Student: The target is a UPF0033 domain-containing protein from Psychrosphaera, possibly just one domain of it: MNSVYQFDARGLTCPLAFVLVKQQLLKKSTKSFVLDDDITLKNFVSYLKSENISFEQSVQGSDFNVEILD

The starting design is a 92-residue minibinder: NNHLRRMNRRILKYLRDIRDSVNSLEQILKQHKGYSKRQLYLVDYLLQDYVEDADEILAIPGLSKENRRLASRIKRKAKRLIKIAKRIIAAR

Co-folded model of the target and the binder:
Amino acid sequence: MNSVYQFDARGLTCPLAFVLVKQQLLKKSTKSFVLDDDITLKNFVSYLKSENISFEQSVQGSDFNVEILD
Amino acid sequence: NNHLRRMNRRILKYLRDIRDSVNSLEQILKQHKGYSKRQLYLVDYLLQDYVEDADEILAIPGLSKENRRLASRIKRKAKRLIKIAKRIIAAR
Repeated sequence: MNSVYQFDARGLTCPLAFVLVKQQLLKKSTKSFVLDDDITLKNFVSYLKSENISFEQSVQGSDFNVEILD
Repeated sequence: NNHLRRMNRRILKYLRDIRDSVNSLEQILKQHKGYSKRQLYLVDYLLQDYVEDADEILAIPGLSKENRRLASRIKRKAKRLIKIAKRIIAAR
């Protein structure tokens, strides 16, 4: 089994999507996310910055990828 | 003891994040008609997960009074919201 896991929050919007990705980050140690909601992306990025968590983001079509850098 | 103080600071920060999340889930339940049954099942799942977290934290040796009170408040609120979520889901 591959130890790298991407959490897929597409089809969910803020606030539910944000609660869910935050739970994945904090409790499940998930490092890779795909989102399709602009508001969720904005809030998640703002959270990561406020916590001084390094990350990268990219766009593929209508999808947003966020990768946590340790 | 410095270890206990650092542990309790990390726990407090985490509990505040859980509290914010529980409050957001409460708002979703108040506006439940704008959410699908699948999304409401996710709300129920997240709330149950936070009750489990609160129980784990409450069992930690050396937990501060402040953290014990906050974890207990979070657990009580999350349990109340679970009942509301299950009623809403059952009515669908």

Where does it sit?

Tutor: On a mostly helical site, where the target's Leu12, Pro15, Leu16, Val19 and Leu20 form a hydrophobic patch beside polar Gln23, Lys22, Lys27, Lys28 and Glu51. All structures and effects here are model predictions, which real binding may not follow.

Student: What does the binder mutation Q39Y do?

Tutor: Predicted affinity is much lower. Gln39 rests against the target's Leu16, whereas the tyrosine variant has no reliable placement. The ring may be too bulky there.

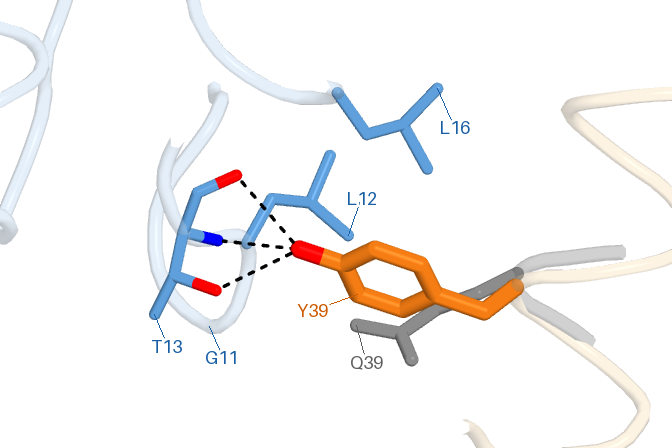
Q39Y near target Leu12 and Leu16, with the old side chain gray, the new orange and target residues blue. In every panel, a dashed line is a polar contact in that particular model; the text follows the consensus of the predictions, so the two can differ.

Student: And D17N+Y35N+R38M?

Tutor: It has lower predicted affinity. Asp17 forms a salt bridge with the target's Lys22 and a hydrogen bond to its Tyr47, while neutral asparagine only grazes them. The other positions make little contact, so the lost charge is the likeliest cause.

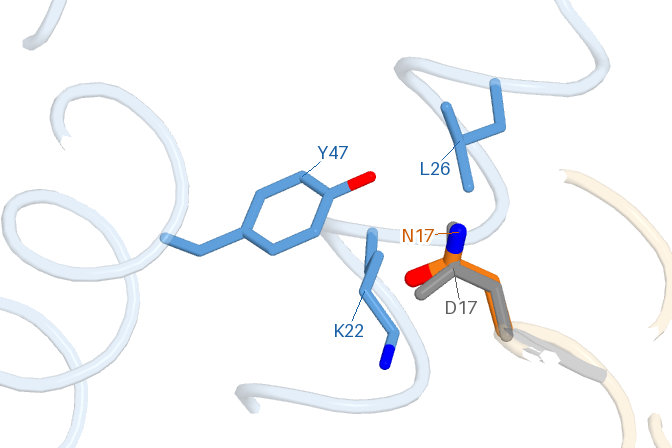
D17N beside target Lys22, Leu26 and Tyr47.

Student: What about S24R+I28L+D53N?

Tutor: Predicted affinity is lower, and the binding pose becomes uncertain. Originally, Ser24 and Ile28 face the target's hydrophobic patch and Asp53 pairs with its Lys27. Crowding by arginine, altered leucine packing or the missing charge could each contribute.

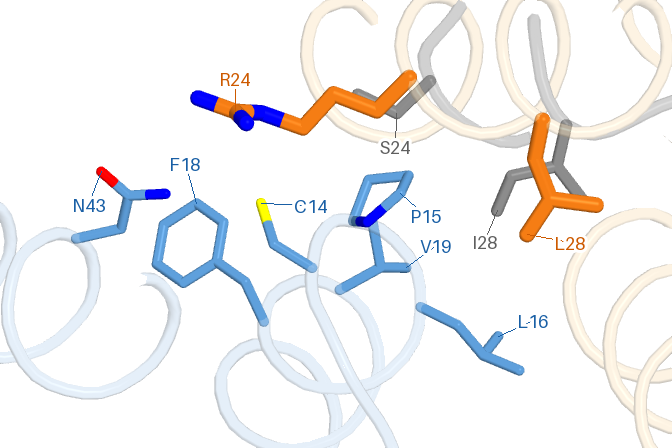
S24R+I28L near target Pro15, Leu16 and Val19.

Student: K13R+L42F+L46W?

Tutor: Predicted affinity falls sharply, with no dependable pose. Arginine keeps the charge that pairs with the target's Glu51, so suspicion falls on the rings, which may not fit where the leucines meet its Leu16, Leu20 and Gln23.

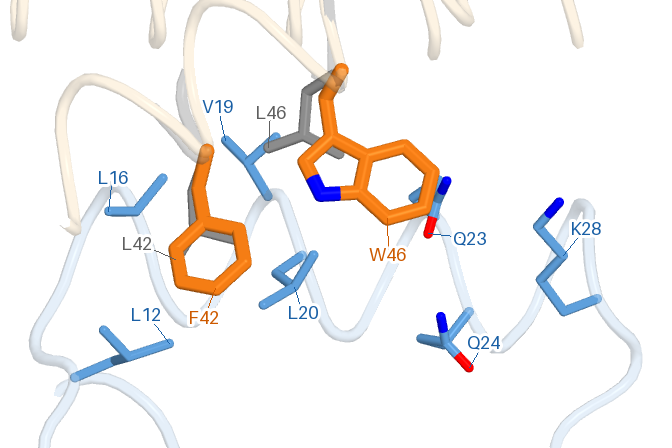
L46W+L42F laid onto the earlier design's pose, near target Leu16, Leu20 and Gln23.

Student: How does S24T fare?

Tutor: Predicted affinity is higher, and this becomes the reference, the design that further mutations build on and are compared with. Serine hardly reaches the target's Pro15 and Val19, but threonine packs against both. Its extra methyl group probably fills a small hydrophobic gap.

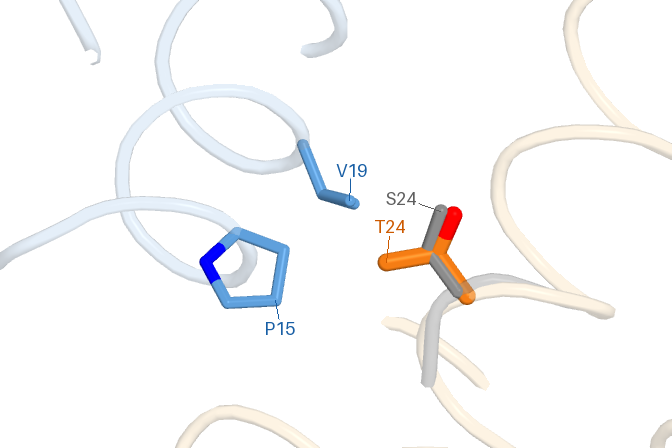
S24T beside target Pro15 and Val19.

Student: What happens with Y14E+R38Y+D53E?

Tutor: This variant has higher predicted affinity and takes over as the reference. The contacts explain it poorly: position 14 leaves the target's Leu26, Tyr38 finds no stable partner, and position 53 loosens from its Lys27. The binder's Asp49 does gain a salt bridge to target Lys28, and added negative charge may suit this lysine-rich surface.

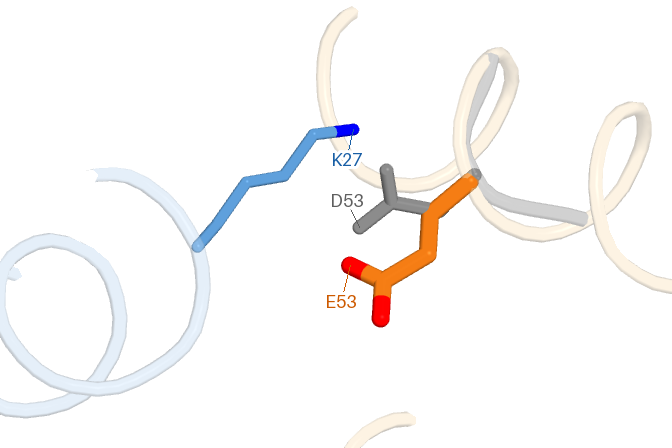
D53E beside target Lys27.

Student: And S21D+Y41E+D49E?

Tutor: Predicted affinity is higher, so all three mutations join the reference. Asp21 packs against the target's Val19 and pairs with its Lys22, both of which serine only brushes. Glu49 keeps target Gln23 and Lys28 but releases Lys27, which now pairs with the binder's Glu14 and Glu53. Glu41 makes no lasting contact. Better charge matching is plausible, though no single mutation can be credited.

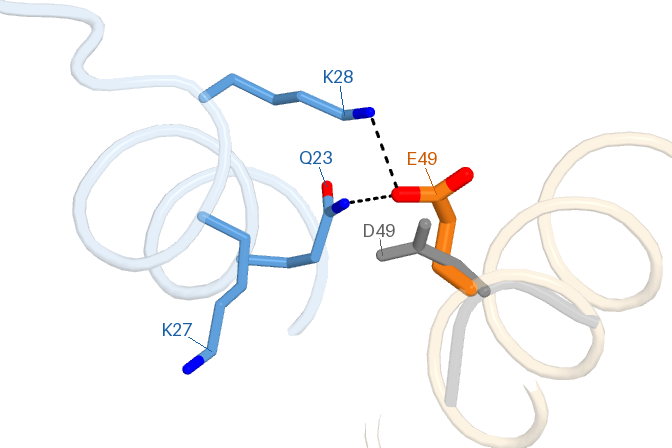
D49E among target Gln23, Lys27 and Lys28.

Student: What does D21S+G34K+E53D do?

Tutor: Predicted affinity is about unchanged, and the reference stays. Ser21 gives up the salt bridge to the target's Lys22, Asp53 retains the one to its Lys27, and Lys34 has no steady partner. New packing elsewhere, including binder Leu25 on target Val19, may compensate, or Asp21 may simply be dispensable.

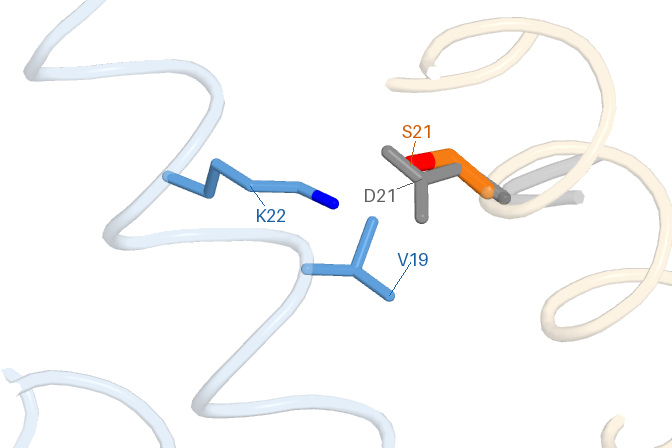
D21S beside target Val19 and Lys22.

Student: K13Y+I28V+L46I?

Tutor: Here predicted affinity is far lower. Tyr13 loses the salt bridge to the target's Glu51, and the shorter Val28 retreats from its Pro15 and Leu16. Ile46 keeps leucine's partners, yet the binder's Tyr45 and Glu49 lose their hydrogen bonds to target Gln23. Any of these losses could matter.

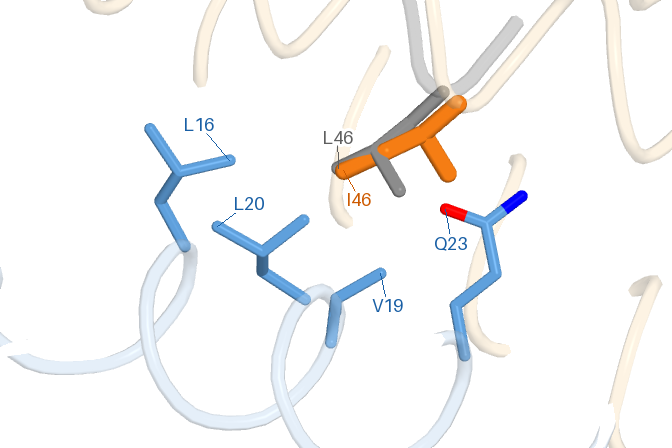
L46I near target Val19, Leu20 and Gln23.

Student: What about Y38F+Y45F+E53M?

Tutor: The result is much lower predicted affinity. Position 38 has little contact to lose, but Phe45 lacks the hydroxyl that bonds to the target's Gln23 and drifts off its Leu20. Met53 touches target Lys27 without a salt bridge. Nonpolar contact seems a poor substitute for these polar interactions.

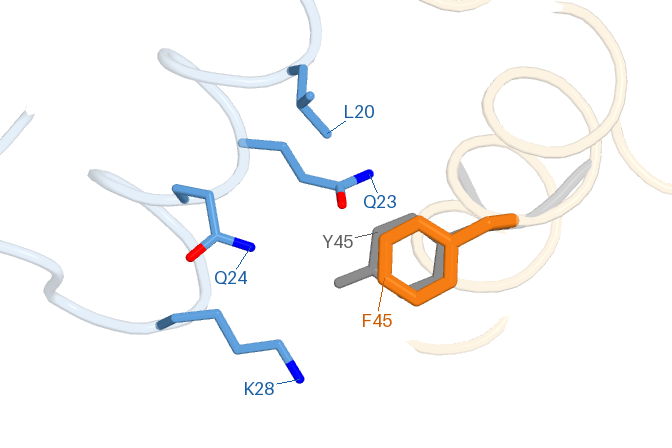
Y45F near target Leu20 and Gln23.

Student: And L42F+L46F+E53K?

Tutor: Predicted affinity is far lower, and the binder has no convincing placement. In the reference, the leucines together cover the target's Leu12, Leu16, Val19 and Leu20. Rings may overfill that space, while Lys53 could repel target Lys27, the glutamate's partner.

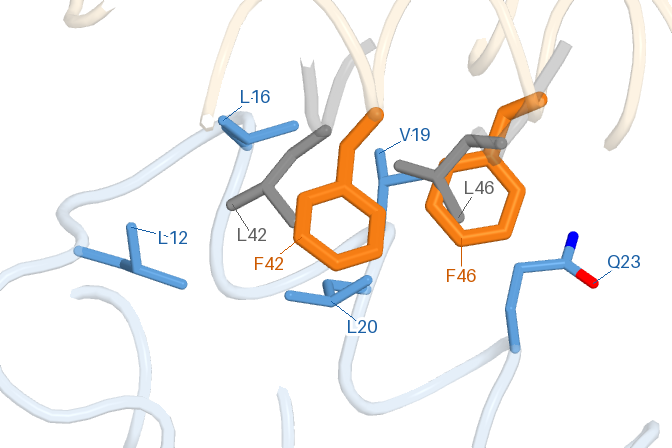
L46F+L42F near target Leu16, Val19 and Leu20.

Student: How does D17A+T24Y+E53W fare?

Tutor: Its predicted affinity is much lower. Tyr24 adds the target's Phe18 to threonine's contacts, and Trp53 reaches its Leu26. However, both mutated acids lose their salt bridges, as do the binder's Lys13 and Glu14. The extra packing apparently cannot make up for that.

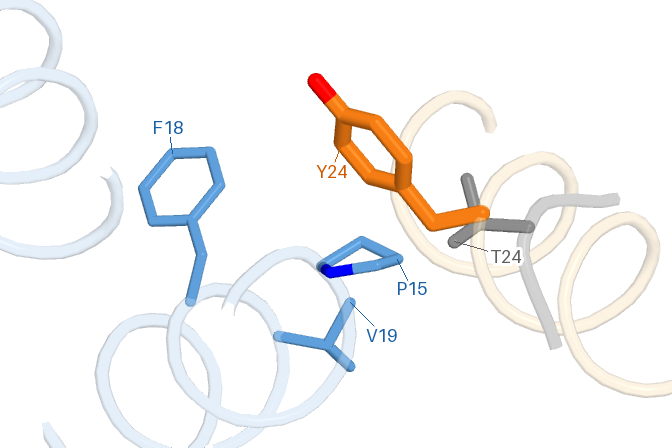
T24Y beside target Pro15, Phe18 and Val19.

Student: What does Y45A do?

Tutor: Predicted affinity is lower. Tyrosine lies against the target's Leu20 and Gln23 and hydrogen-bonds to the latter, while alanine reaches neither. The binder's Leu42 also slips off target Leu16. As a lone mutation, this shows that Tyr45 contributes, probably through both ring and hydroxyl.

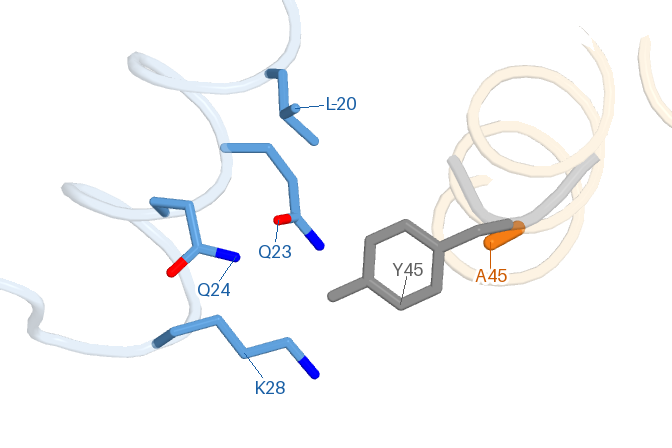
Y45A near target Leu20 and Gln23.

Student: L25I+L46Y+E49L?

Tutor: Predicted affinity drops steeply, and no trustworthy pose emerges. Leu25 is only a marginal contact. Likelier causes are a ring in Leu46's place on the hydrophobic patch, and the removal of Glu49's polar links to the target's Gln23 and Lys28.

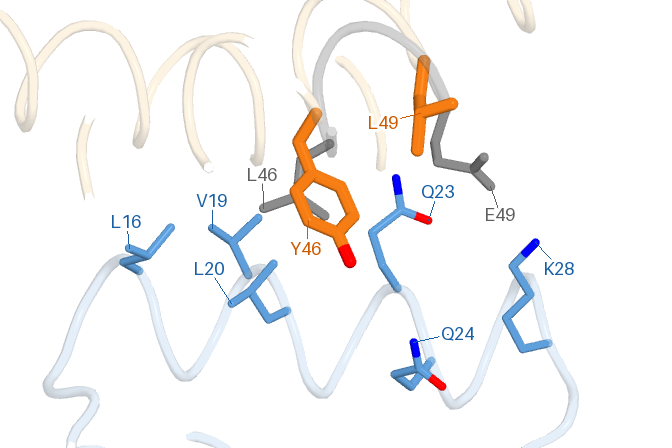
L46Y+E49L near target Leu20, Gln23 and Lys28.

Student: And L25Y+Y45H+L46M?

Tutor: Predicted affinity is much lower. Tyr25 gains packing on the target's Val19 and a hydrogen bond to its Gln23. Met46 gains a backbone hydrogen bond with Gln23 but leaves Val19, His45 loses tyrosine's contacts, and the binder's Glu49 loses its bond to Gln23. The new interactions seem not to replace the old.

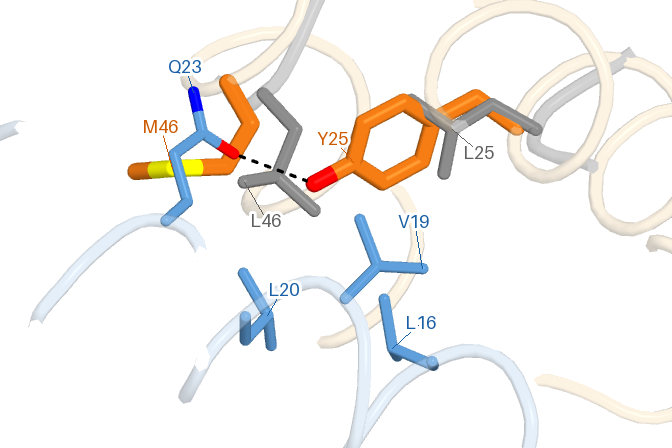
L46M+L25Y near target Val19, Leu20 and Gln23.

Student: What about Y38W+L42V+L46M?

Tutor: This gives far lower predicted affinity. Trp38, like tyrosine, just skims the target's Leu12, and the smaller Val42 no longer packs against it. Met46 keeps leucine's partners, but the binder's Tyr45 and Glu49 stop hydrogen-bonding to target Gln23. Reshaping the hydrophobic center may disturb its polar neighbors.

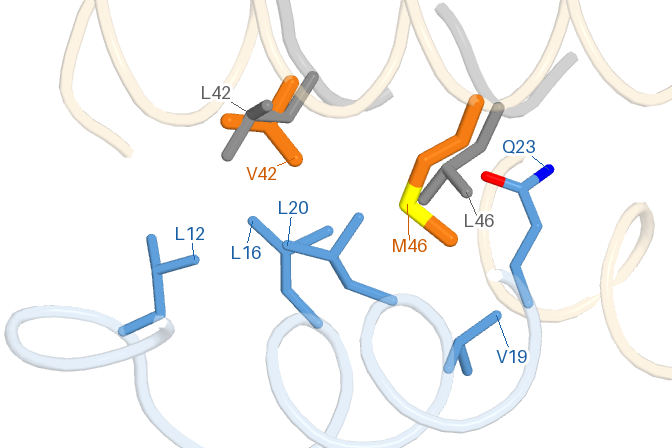
L46M+L42V near target Leu12, Leu16, Leu20 and Gln23.

Student: And K13I+D21E+E53Q?

Tutor: Predicted affinity ends up much lower. Glu21 preserves aspartate's contacts with the target's Val19 and Lys22, but Ile13 and Gln53 forfeit salt bridges to its Glu51 and Lys27. The binder's Tyr45 also loses its hydrogen bond to target Gln23. The missing charges are the likelier cause.

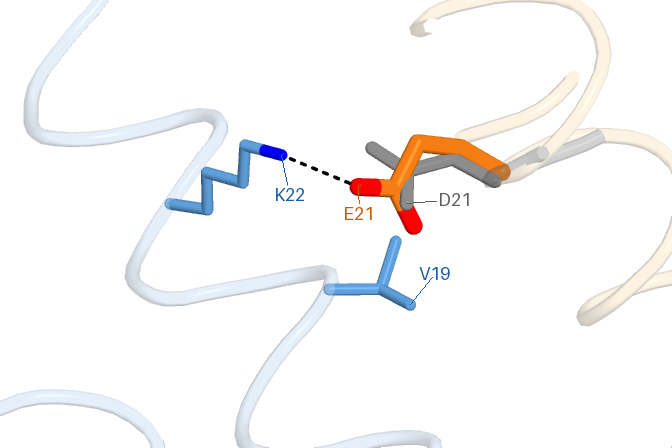
D21E beside target Val19 and Lys22.

Student: Which design is best overall?

Tutor: The reference carrying Y14E+S21D+S24T+R38Y+Y41E+D49E+D53E, with a confidently modelled interface and much higher predicted affinity than the start: NNHLRRMNRRILKELRDIRDDVNTLEQILKQHKGYSKYQLELVDYLLQEYVEEADEILAIPGLSKENRRLASRIKRKAKRLIKIAKRIIAAR

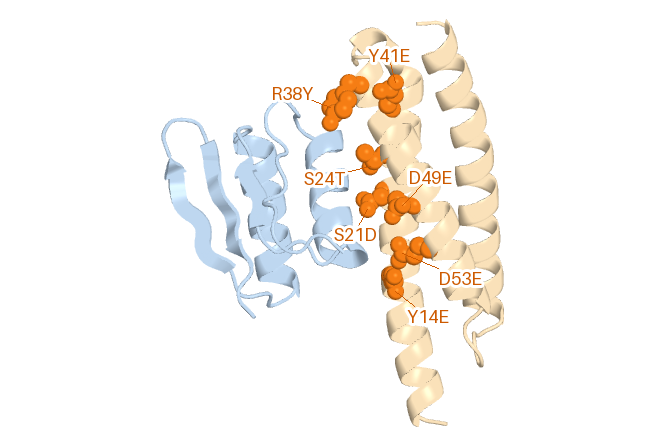
The final complex, with the target pale blue, the binder pale orange and side chains that differ from the start as orange spheres.

Student: So what does this target want from a binder?

Tutor: The predictions favor modestly sized side chains on its hydrophobic patch: the binder's Thr24, Ile28, Leu42 and Leu46, with Gln39 alongside. Binder Tyr45 and Glu49 supply hydrogen bonds to target Gln23. Around these, the predictions favor matching charges: binder acids at 17 for target Lys22, at 14 and 53 for Lys27, and at 49 for Lys28, plus binder Lys13 for target Glu51. Either acid appears acceptable at binder position 53, and 21 seems more tolerant still.

They argue against rings at binder positions 39, 42 and 46, trimming Ile28 or Leu42, replacing Leu46 or Tyr45, and removing the charges at 13, 17, 49 or 53. Only the mutations S24T, Q39Y and Y45A appear alone, so the remaining preferences are inferred from combinations.